# Mutating a helical minibinder against shikimate kinase

A phenylalanine sits beside a proline and an isoleucine on bacterial shikimate kinase, forming a hydrophobic patch in a site otherwise rich in arginines and glycine-containing loops. A 63-residue minibinder was modelled with its second and third helices across this site.

Target sequence: MNEPPKKTPNLVLTGFMGTGKSALGRRVAALAARPFLDMDAEIERRAGKPIPRLFAEDGETAFRDLESALAAEWGRELEGTVISCGGGVVLREENLAALGANGVLVCLQARLEVILERTGRSRKRPLLETQDREQKIRDLLAARAPLYAQVPYQLDTSDLDPHTLALRLKHLWENSPAPNPVPPG

Starting binder: MLSRIENMTPEELIEKQQRASYIKELLLLELRDAKKEKDKKKRAERIEQLLDDYEKEVEEAFS

Modelled complex:
Amino acid sequence: MNEPPKKTPNLVLTGFMGTGKSALGRRVAALAARPFLDMDAEIERRAGKPIPRLFAEDGETAFRDLESALAAEWGRELEGTVISCGGGVVLREENLAALGANGVLVCLQARLEVILERTGRSRKRPLLETQDREQKIRDLLAARAPLYAQVPYQLDTSDLDPHTLALRLKHLWENSPAPNPVPPG
Amino acid sequence: MLSRIENMTPEELIEKQQRASYIKELLLLELRDAKKEKDKKKRAERIEQLLDDYEKEVEEAFS
């Protein structure tokens, strides 16, 4: 009797800037003895340039298309991997569908004042520290909040230490249901 | 990737990568805002200044 192959689900971290996706993802991967991949870093590697330059030179659509192509590829090909996504991966439903097909999707949350505190200010570059920075962040968070709310799991990172958060994520990852086997044709 | 990364503790590397990721997301907001400038010369100058500031910020973060 043939049984369908079982896949170990990925752990996929989404969420707004300043919620600690990459740092927390690295901690969970270390605790689980599993690989960690940063989606933004891979986009930059494939594009041969940093995302801001890709955005400026080739346009936002070109950047988002690379993001979606990578989400589809990794959702299909990876297993048992911790994946950190950029804050805008939720802008396209197909990204969440692809990453969730064999992945536990978790949105990291934080209160706005915590996000602002964690992200700090540039010491020397005033153009990155404009007067309306807080309002731009508020507006972006408000615009994305309904999309983040659709992610199946939510974890508030505001008040817990990183080790406790990593243990909670590892527990969530290990106790998620396995994907159902594909039925015979 | 900067060669100075080899001299950092893992904790320092994570913190600097998190800062660089945050700056990157802020920069995308500023680039969208800069594209609203109707004067093509002013728009191009602001975009290049933003990219230069970002690249220097990332360079210094890993020093």
């Amino acid at each position: 009797m043939n049984e369908p192959p079982k896949k170990t689900p990925n752990l996929v971290l989404t969420g707004f800037m300043g919620t600690g996706k990459s740092a927390l993802g690295r901690r969970v991967a270390a605790l689980a003895a599993r690989p960690f991949l940063d989606m933004d870093a891979e986009i930059e590697r494939r594009a041969g340039k940093p995302i801001p330059r890709l955005f400026a030179e080739d346009g936002e659509t070109a950047f988002r298309d690379l993001e979606s192509a990578l989400a589809a590829e990794w959702g299909r090909e990876l297993e048992g991997t911790v994946i950190s996504c950029g804050g805008g991966v939720v802008l396209r439903e197909e990204n969440l569908a692809a990453l969730g097909a064999n992945g536990v999707l978790v949105c990291l949350q934080a209160r706005l004042e915590v996000i602002l505190e964690r992200t700090g200010r540039s010491r020397k570059r005033p153009l990155l520290e404009t007067q309306d920075r807080e309002q731009k962040i508020r507006d972006l968070l408000a615009a994305r909040a309904p999309l983040y709310a659709q992610v199946p799991y939510q974890l508030d990172t505001s008040d817990l230490d990183p080790h406790t958060l990593a243990l909670r994520l590892k527990h969530l990852w290990e106790n998620s249901p396995a994907p159902n086997p594909v039925p015979p044709g | 990737m900067l060669s100075r990364i080899e001299n950092m503790t893992p904790e320092e590397l994570i913190e600097k990568q998190q800062r660089a990721s945050y700056i990157k997301e802020l920069l995308l907001l500023e680039l969208r805002d800069a594209k609203k400038e109707k004067d093509k010369k002013k728009r191009a100058e602001r975009i290049e200044q933003l990219l230069d500031d970002y690249e220097k910020e990332v360079e210094e973060a890993f020093s």

The binding verdicts came from predicted structures, so both were computed rather than measured. Each mutation was made in the current lead, initially the starting binder, and judged against it.

## Tyr22Phe

Binder Tyr22, on helix 2, lay against target Met17 and Thr119 and hydrogen-bonded to Arg133. The predicted verdict on Tyr22Phe was neutral, and it was not kept. Phenylalanine retained the packing and added target Ile137, suggesting that the hydroxyl's bond was dispensable or compensated.

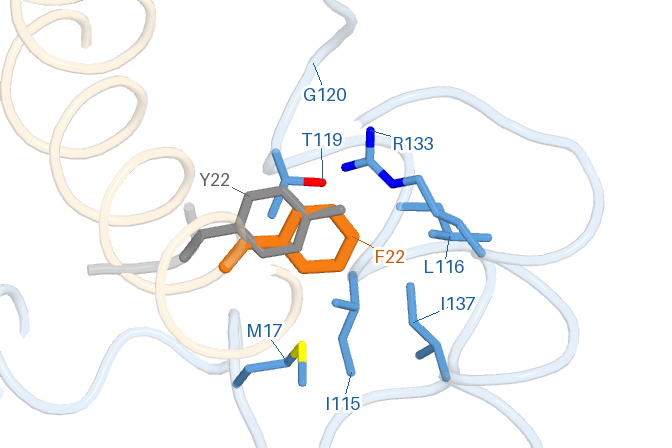
Tyr22Phe, with the old side chain gray, the new one orange and target residues, including Met17, Thr119 and Arg133, blue. Each close-up shows one of several predicted models, with close polar atoms joined by dashes; only those that persist from model to model count as bonds in the text.

## Leu29Met

Binder Leu29, on helix 2, touched target Leu140. Leu29Met left the binder predicted to hold about as tightly, and was set aside. The longer, flexible methionine also reached target Lys136 and Ile137, apparently without net benefit.

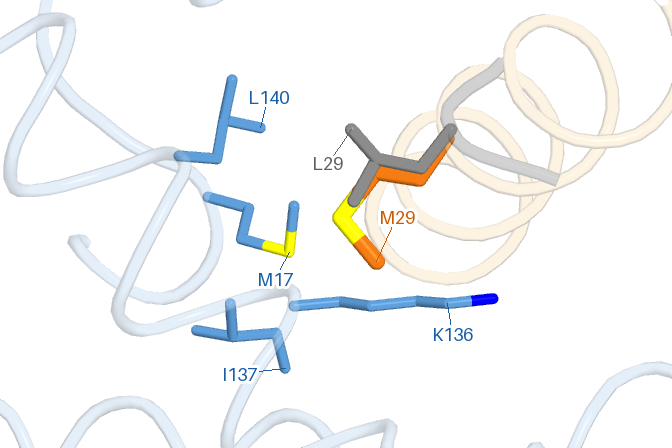
Leu29Met beside target Lys136, Ile137 and Leu140.

## Leu50Thr

Binder Leu50, on helix 3, only grazed target Leu127 and Leu128. With Leu50Thr, predicted affinity decreased. Threonine still brushed Leu127, but hydrogen bonds elsewhere to target Arg133 and Ser122 disappeared. Threonine suits helices less well than leucine and may have unsettled the binder itself.

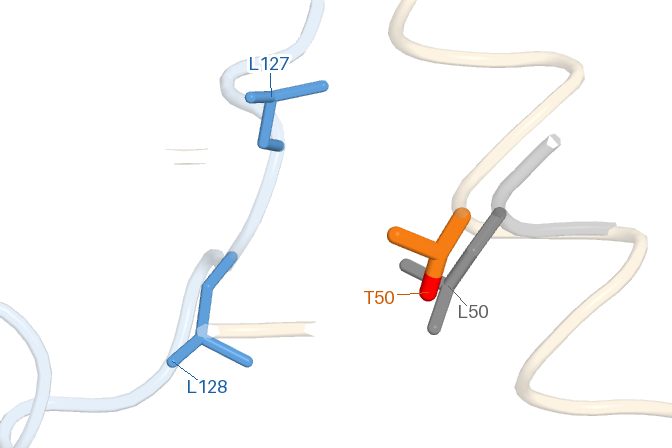
Leu50Thr near target Leu127 and Leu128.

## Lys24Met

Binder Lys24, on helix 2, formed a salt bridge with target Asp40 and rested on Ile51 and Pro52. The computed verdict on Lys24Met was a gain, making this mutant the current lead.

Methionine gave up the bridge but kept both hydrophobic contacts, while binder Gln18 gained contacts with target Gly18, Thr19 and Arg118. An uncharged chain probably suited the edge of the hydrophobic patch better.

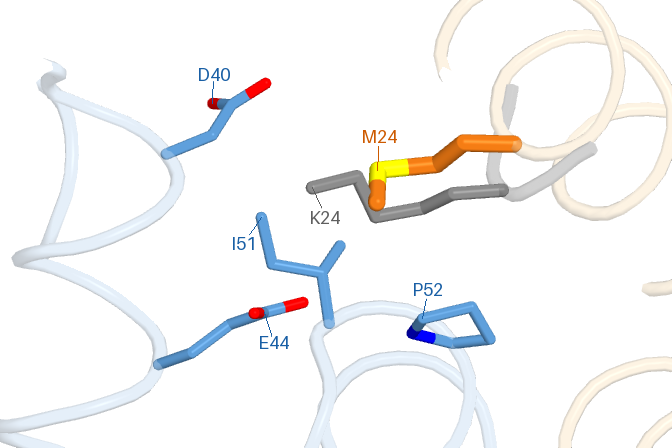
Lys24Met beside target Asp40, Ile51 and Pro52.

## Leu31Arg

Binder Leu31, on helix 2, covered target Pro52, Phe55 and Ala56. Leu31Arg left the binder predicted to bind far less tightly. The mutant could not be placed reliably on the target, plausibly because the patch could not accommodate a long, charged side chain.

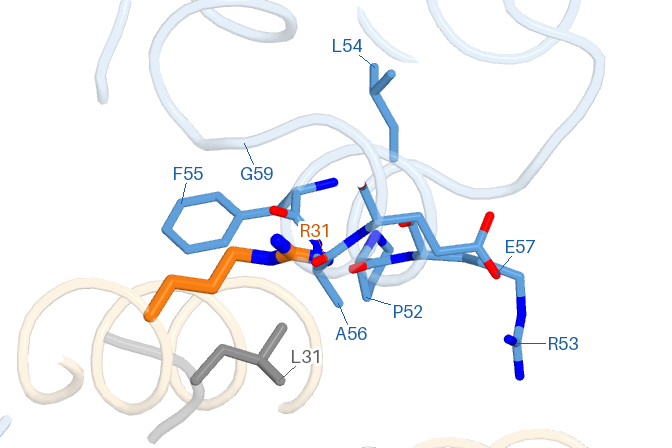
Leu31Arg laid onto the earlier design's pose, near target Pro52, Phe55 and Ala56.

## Glu30Asp

Binder Glu30, on helix 2, made a salt bridge with target Lys136. With Glu30Asp, modelled affinity fell sharply. The bridge survived, but the binder shifted and lost hydrogen bonds to the target backbone at Gly18 and Thr119. Holding the bridge with a shorter side chain may have pulled the helix out of position.

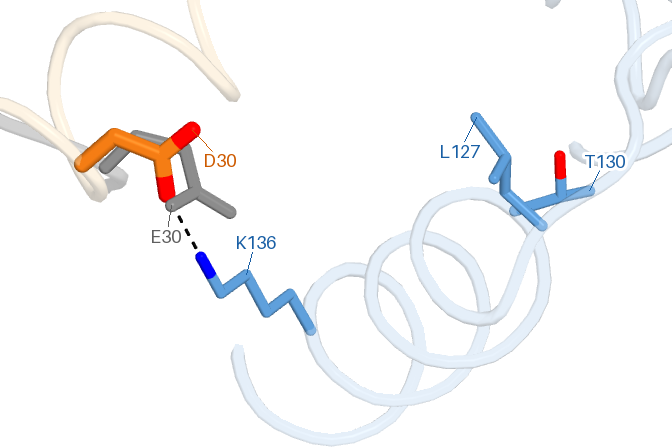
Glu30Asp near target Thr130 and Lys136.

## Leu28Val

Binder Leu28, on helix 2, nestled against target Ile51 and Phe55. The predicted verdict on Leu28Val was a large loss. Valine touched only Phe55, and binder Arg32 and Arg46 came near positive target residues. The shorter side chain probably could not span the patch.

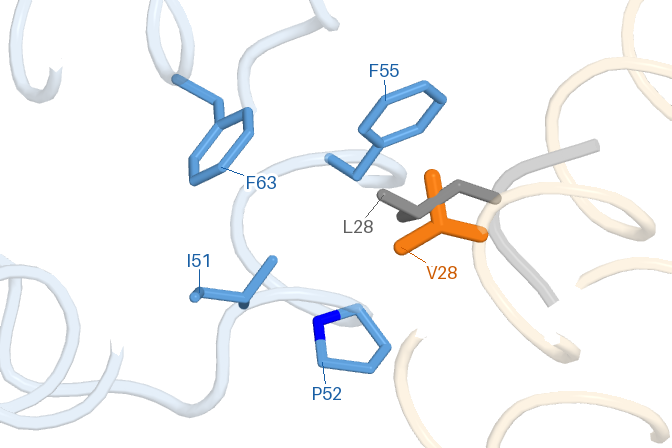
Leu28Val facing target Ile51 and Phe55.

## Asp53Leu

Binder Asp53, on helix 3, lay against target Arg125. Asp53Leu left the binder with a weaker predicted hold. Leucine met target Leu127 instead, and binder Glu60 lost its salt bridge to target Lys124. An acidic side chain probably suited this basic stretch better.

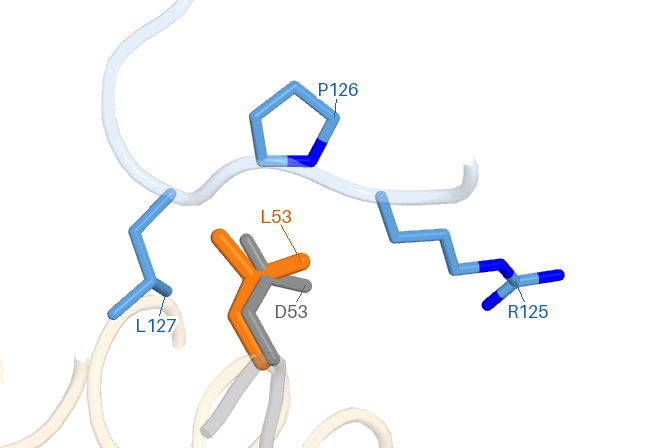
Asp53Leu beside target Arg125, Pro126 and Leu127.

## Arg19Glu

Binder Arg19, on helix 2, hydrogen-bonded to target Ser122 and the backbone of Thr119. With Arg19Glu, expected affinity decreased. Glutamate merely skimmed Ser122, probably because it is shorter and cannot replace arginine as a hydrogen-bond donor.

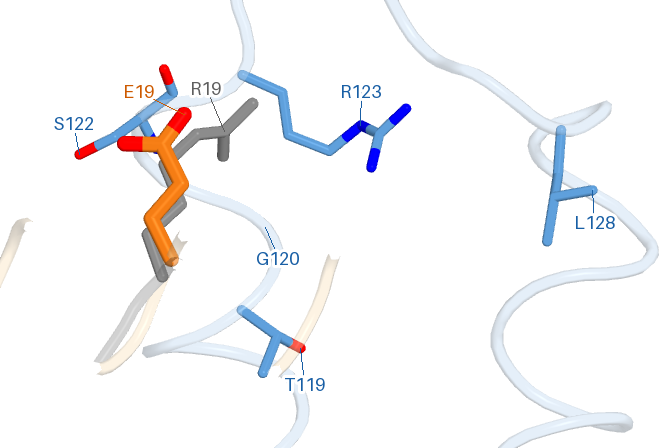
Arg19Glu near target Thr119 and Ser122.

## Gln17Ile

Binder Gln17, on helix 2, touched target Ala23. The computed verdict on Gln17Ile was a heavy loss. Isoleucine leaned on target Arg26 instead, while binder Gln18 lost contact with target Gly18 and Thr19. A branched, nonpolar residue may have seated this end of the helix poorly.

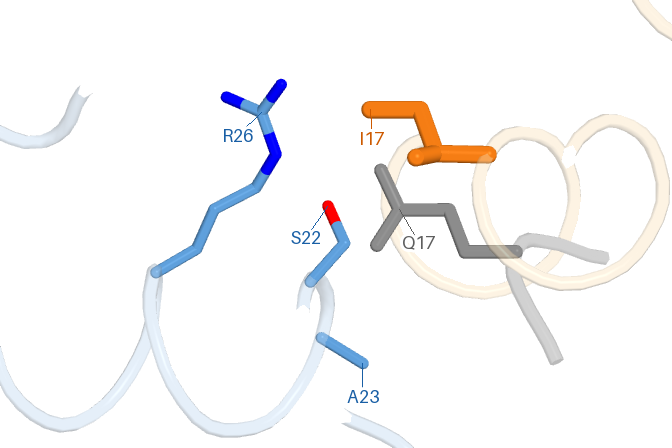
Gln17Ile beside target Ala23 and Arg26.

## Leu29Arg

In the current lead, binder Leu29 contacted target Lys136 and Leu140. Leu29Arg left the binder expected to bind far more weakly. No dependable binding arrangement emerged. Since methionine had been tolerated, the likely problem was a positive charge beside Lys136, where nonpolar packing had been.

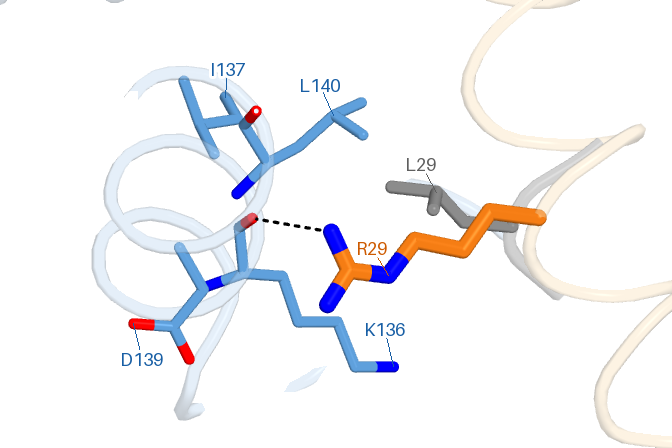
Leu29Arg with target Lys136, Ile137 and Leu140.

## Leu28Ile

Binder Leu28 still spanned target Ile51 and Phe55. With Leu28Ile, predicted affinity dropped steeply. Like valine, isoleucine retained only Phe55. Both branch next to the backbone, a shape that seemed to keep them from Ile51 in this pose.

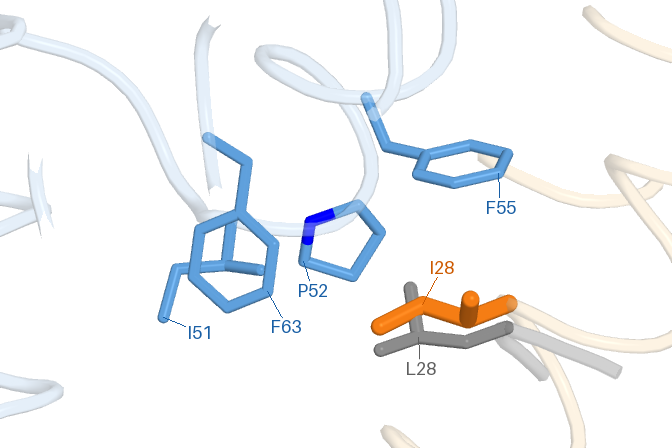
Leu28Ile facing target Ile51 and Phe55.

## Tyr22Asp

Binder Tyr22 now sat among target Met17, Ile115, Leu116, Thr119 and Ile137. The predicted verdict on Tyr22Asp was a gain, and Tyr22Asp+Lys24Met became the current lead.

Aspartate traded all that packing for a hydrogen bond to the backbone of target Gly18, and binder Ile14 and Gln17 gained contacts with target Arg26. Backbone NH groups in such glycine-rich loops commonly hold anions, so a small carboxylate probably fitted well. Removing the ring may also have let the helix resettle.

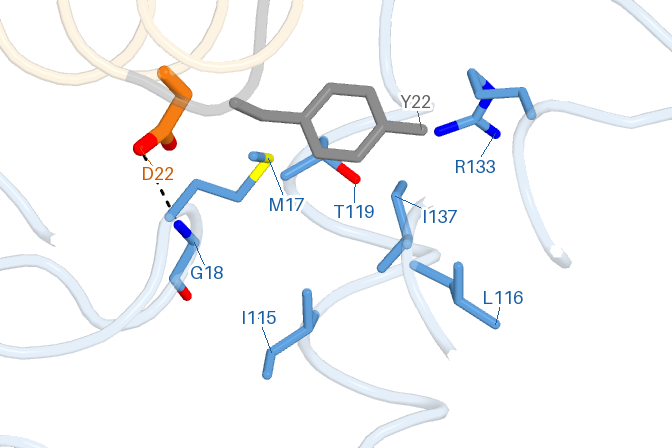
Tyr22Asp among target Met17, Gly18, Thr119 and Ile137.

## Leu28Ile

With Asp22 in the binder, its Leu28 touched target Ile51, Pro52, Phe55 and Phe63. This time Leu28Ile left predicted binding about as tight, and leucine stayed. Isoleucine missed Phe63 but reached the others, including Ile51. The cost of the same mutation thus seemed to depend on how the helix was seated.

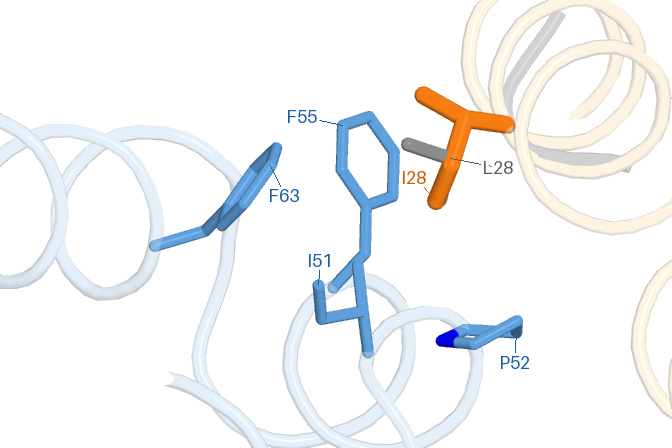
Leu28Ile with target Ile51, Pro52, Phe55 and Phe63.

## Leu27Arg

Binder Leu27, on helix 2, rested on target Pro52. With Leu27Arg, computed affinity increased, and the mutation joined the current lead.

Arginine kept the Pro52 contact but lay near target Arg125 and Arg133, which should repel it, so its own contacts did not explain the gain. The benefit may have been indirect: binder Leu29 gained target Leu140, and binder Glu30 switched its salt bridge from target Lys136 to Arg133, although helix 3 lost contacts with target Arg125.

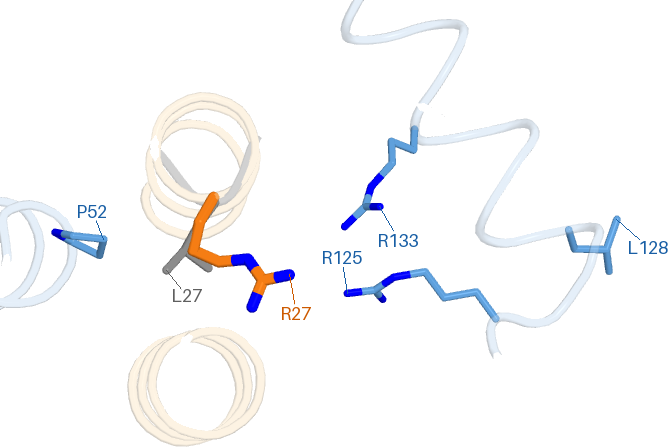
Leu27Arg near target Pro52, Arg125 and Arg133.

## Leu28Ala

Binder Leu28 remained against target Ile51, Pro52, Phe55 and Phe63. The modelled verdict on Leu28Ala was a loss. Alanine reached only Phe55, probably leaving the patch underfilled. As in the earlier losses at this position, contact with Ile51 was gone.

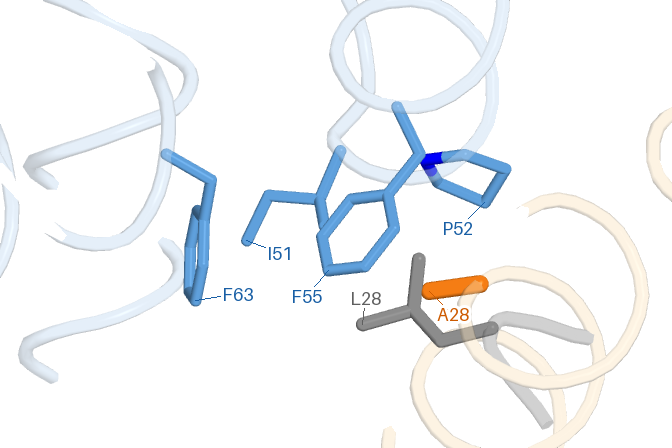
Leu28Ala facing target Ile51, Pro52, Phe55 and Phe63.

## Gln18Glu

Binder Gln18, on helix 2, lay over target Gly20 and hydrogen-bonded to the backbone of Lys21, Ser22 and Ala23. Gln18Glu left the predicted hold about the same and was not adopted. Glutamate bonded to the target backbone at Gly20, Ser22 and Ala23, suggesting that shape and hydrogen bonding mattered more here than charge.

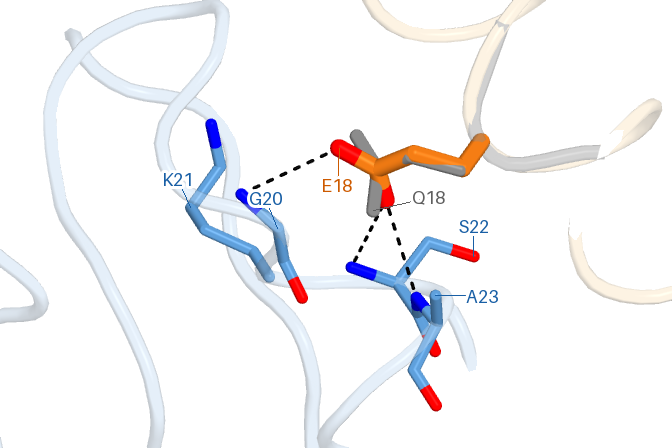
Gln18Glu beside target Gly20, Lys21, Ser22 and Ala23.

## Gln18Tyr

Binder Gln18 still held the target backbone from Lys21 to Ala23. With Gln18Tyr, predicted affinity fell sharply. Tyrosine lost those bonds and lay against target Arg118, while binder Glu15 lost its salt bridge to target Arg27. The ring was probably too bulky for the niche that glutamine and glutamate had fitted.

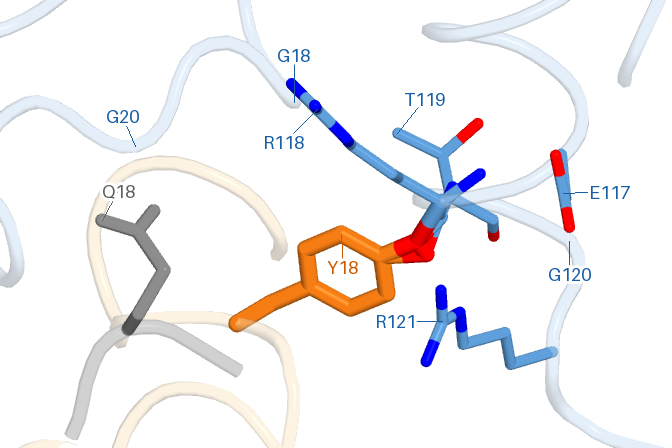
Gln18Tyr near target Gly18, Gly20 and Arg118.

## Final design and target preferences

The best design overall was Tyr22Asp+Lys24Met+Leu27Arg. It was predicted to be far better than the starting binder, and its interface was modelled with confidence.

Final binder: MLSRIENMTPEELIEKQQRASDIMELRLLELRDAKKEKDKKKRAERIEQLLDDYEKEVEEAFS

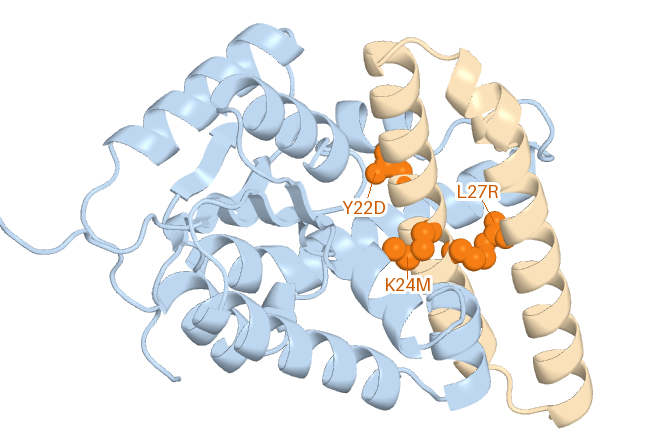
The final complex, with the target pale blue, the binder pale orange and the side chains of Tyr22Asp+Lys24Met+Leu27Arg as orange spheres.

The predictions favored an interface carried mainly by binder helix 2. Against the target's Ile51, Pro52 and Phe55 patch, they preferred nonpolar side chains: methionine at binder position 24 and leucines at 28 and 31. Binder position 29 accepted leucine or methionine against target Leu140, while position 27 did better with arginine, for unclear reasons.

Along the target backbone from Gly18 to Ala23, the predictions favored hydrogen-bond acceptors: glutamine or glutamate at binder position 18 and aspartate at 22. They also supported keeping binder Gln17, Arg19 and Glu30, along with Leu50 and Asp53 on helix 3.

The binder changes to avoid, on this evidence, were arginine at 29 or 31, a bulky ring at 18, charge reversal at 19, a shorter acid at 30, and any side chain at 28 that failed to reach target Ile51.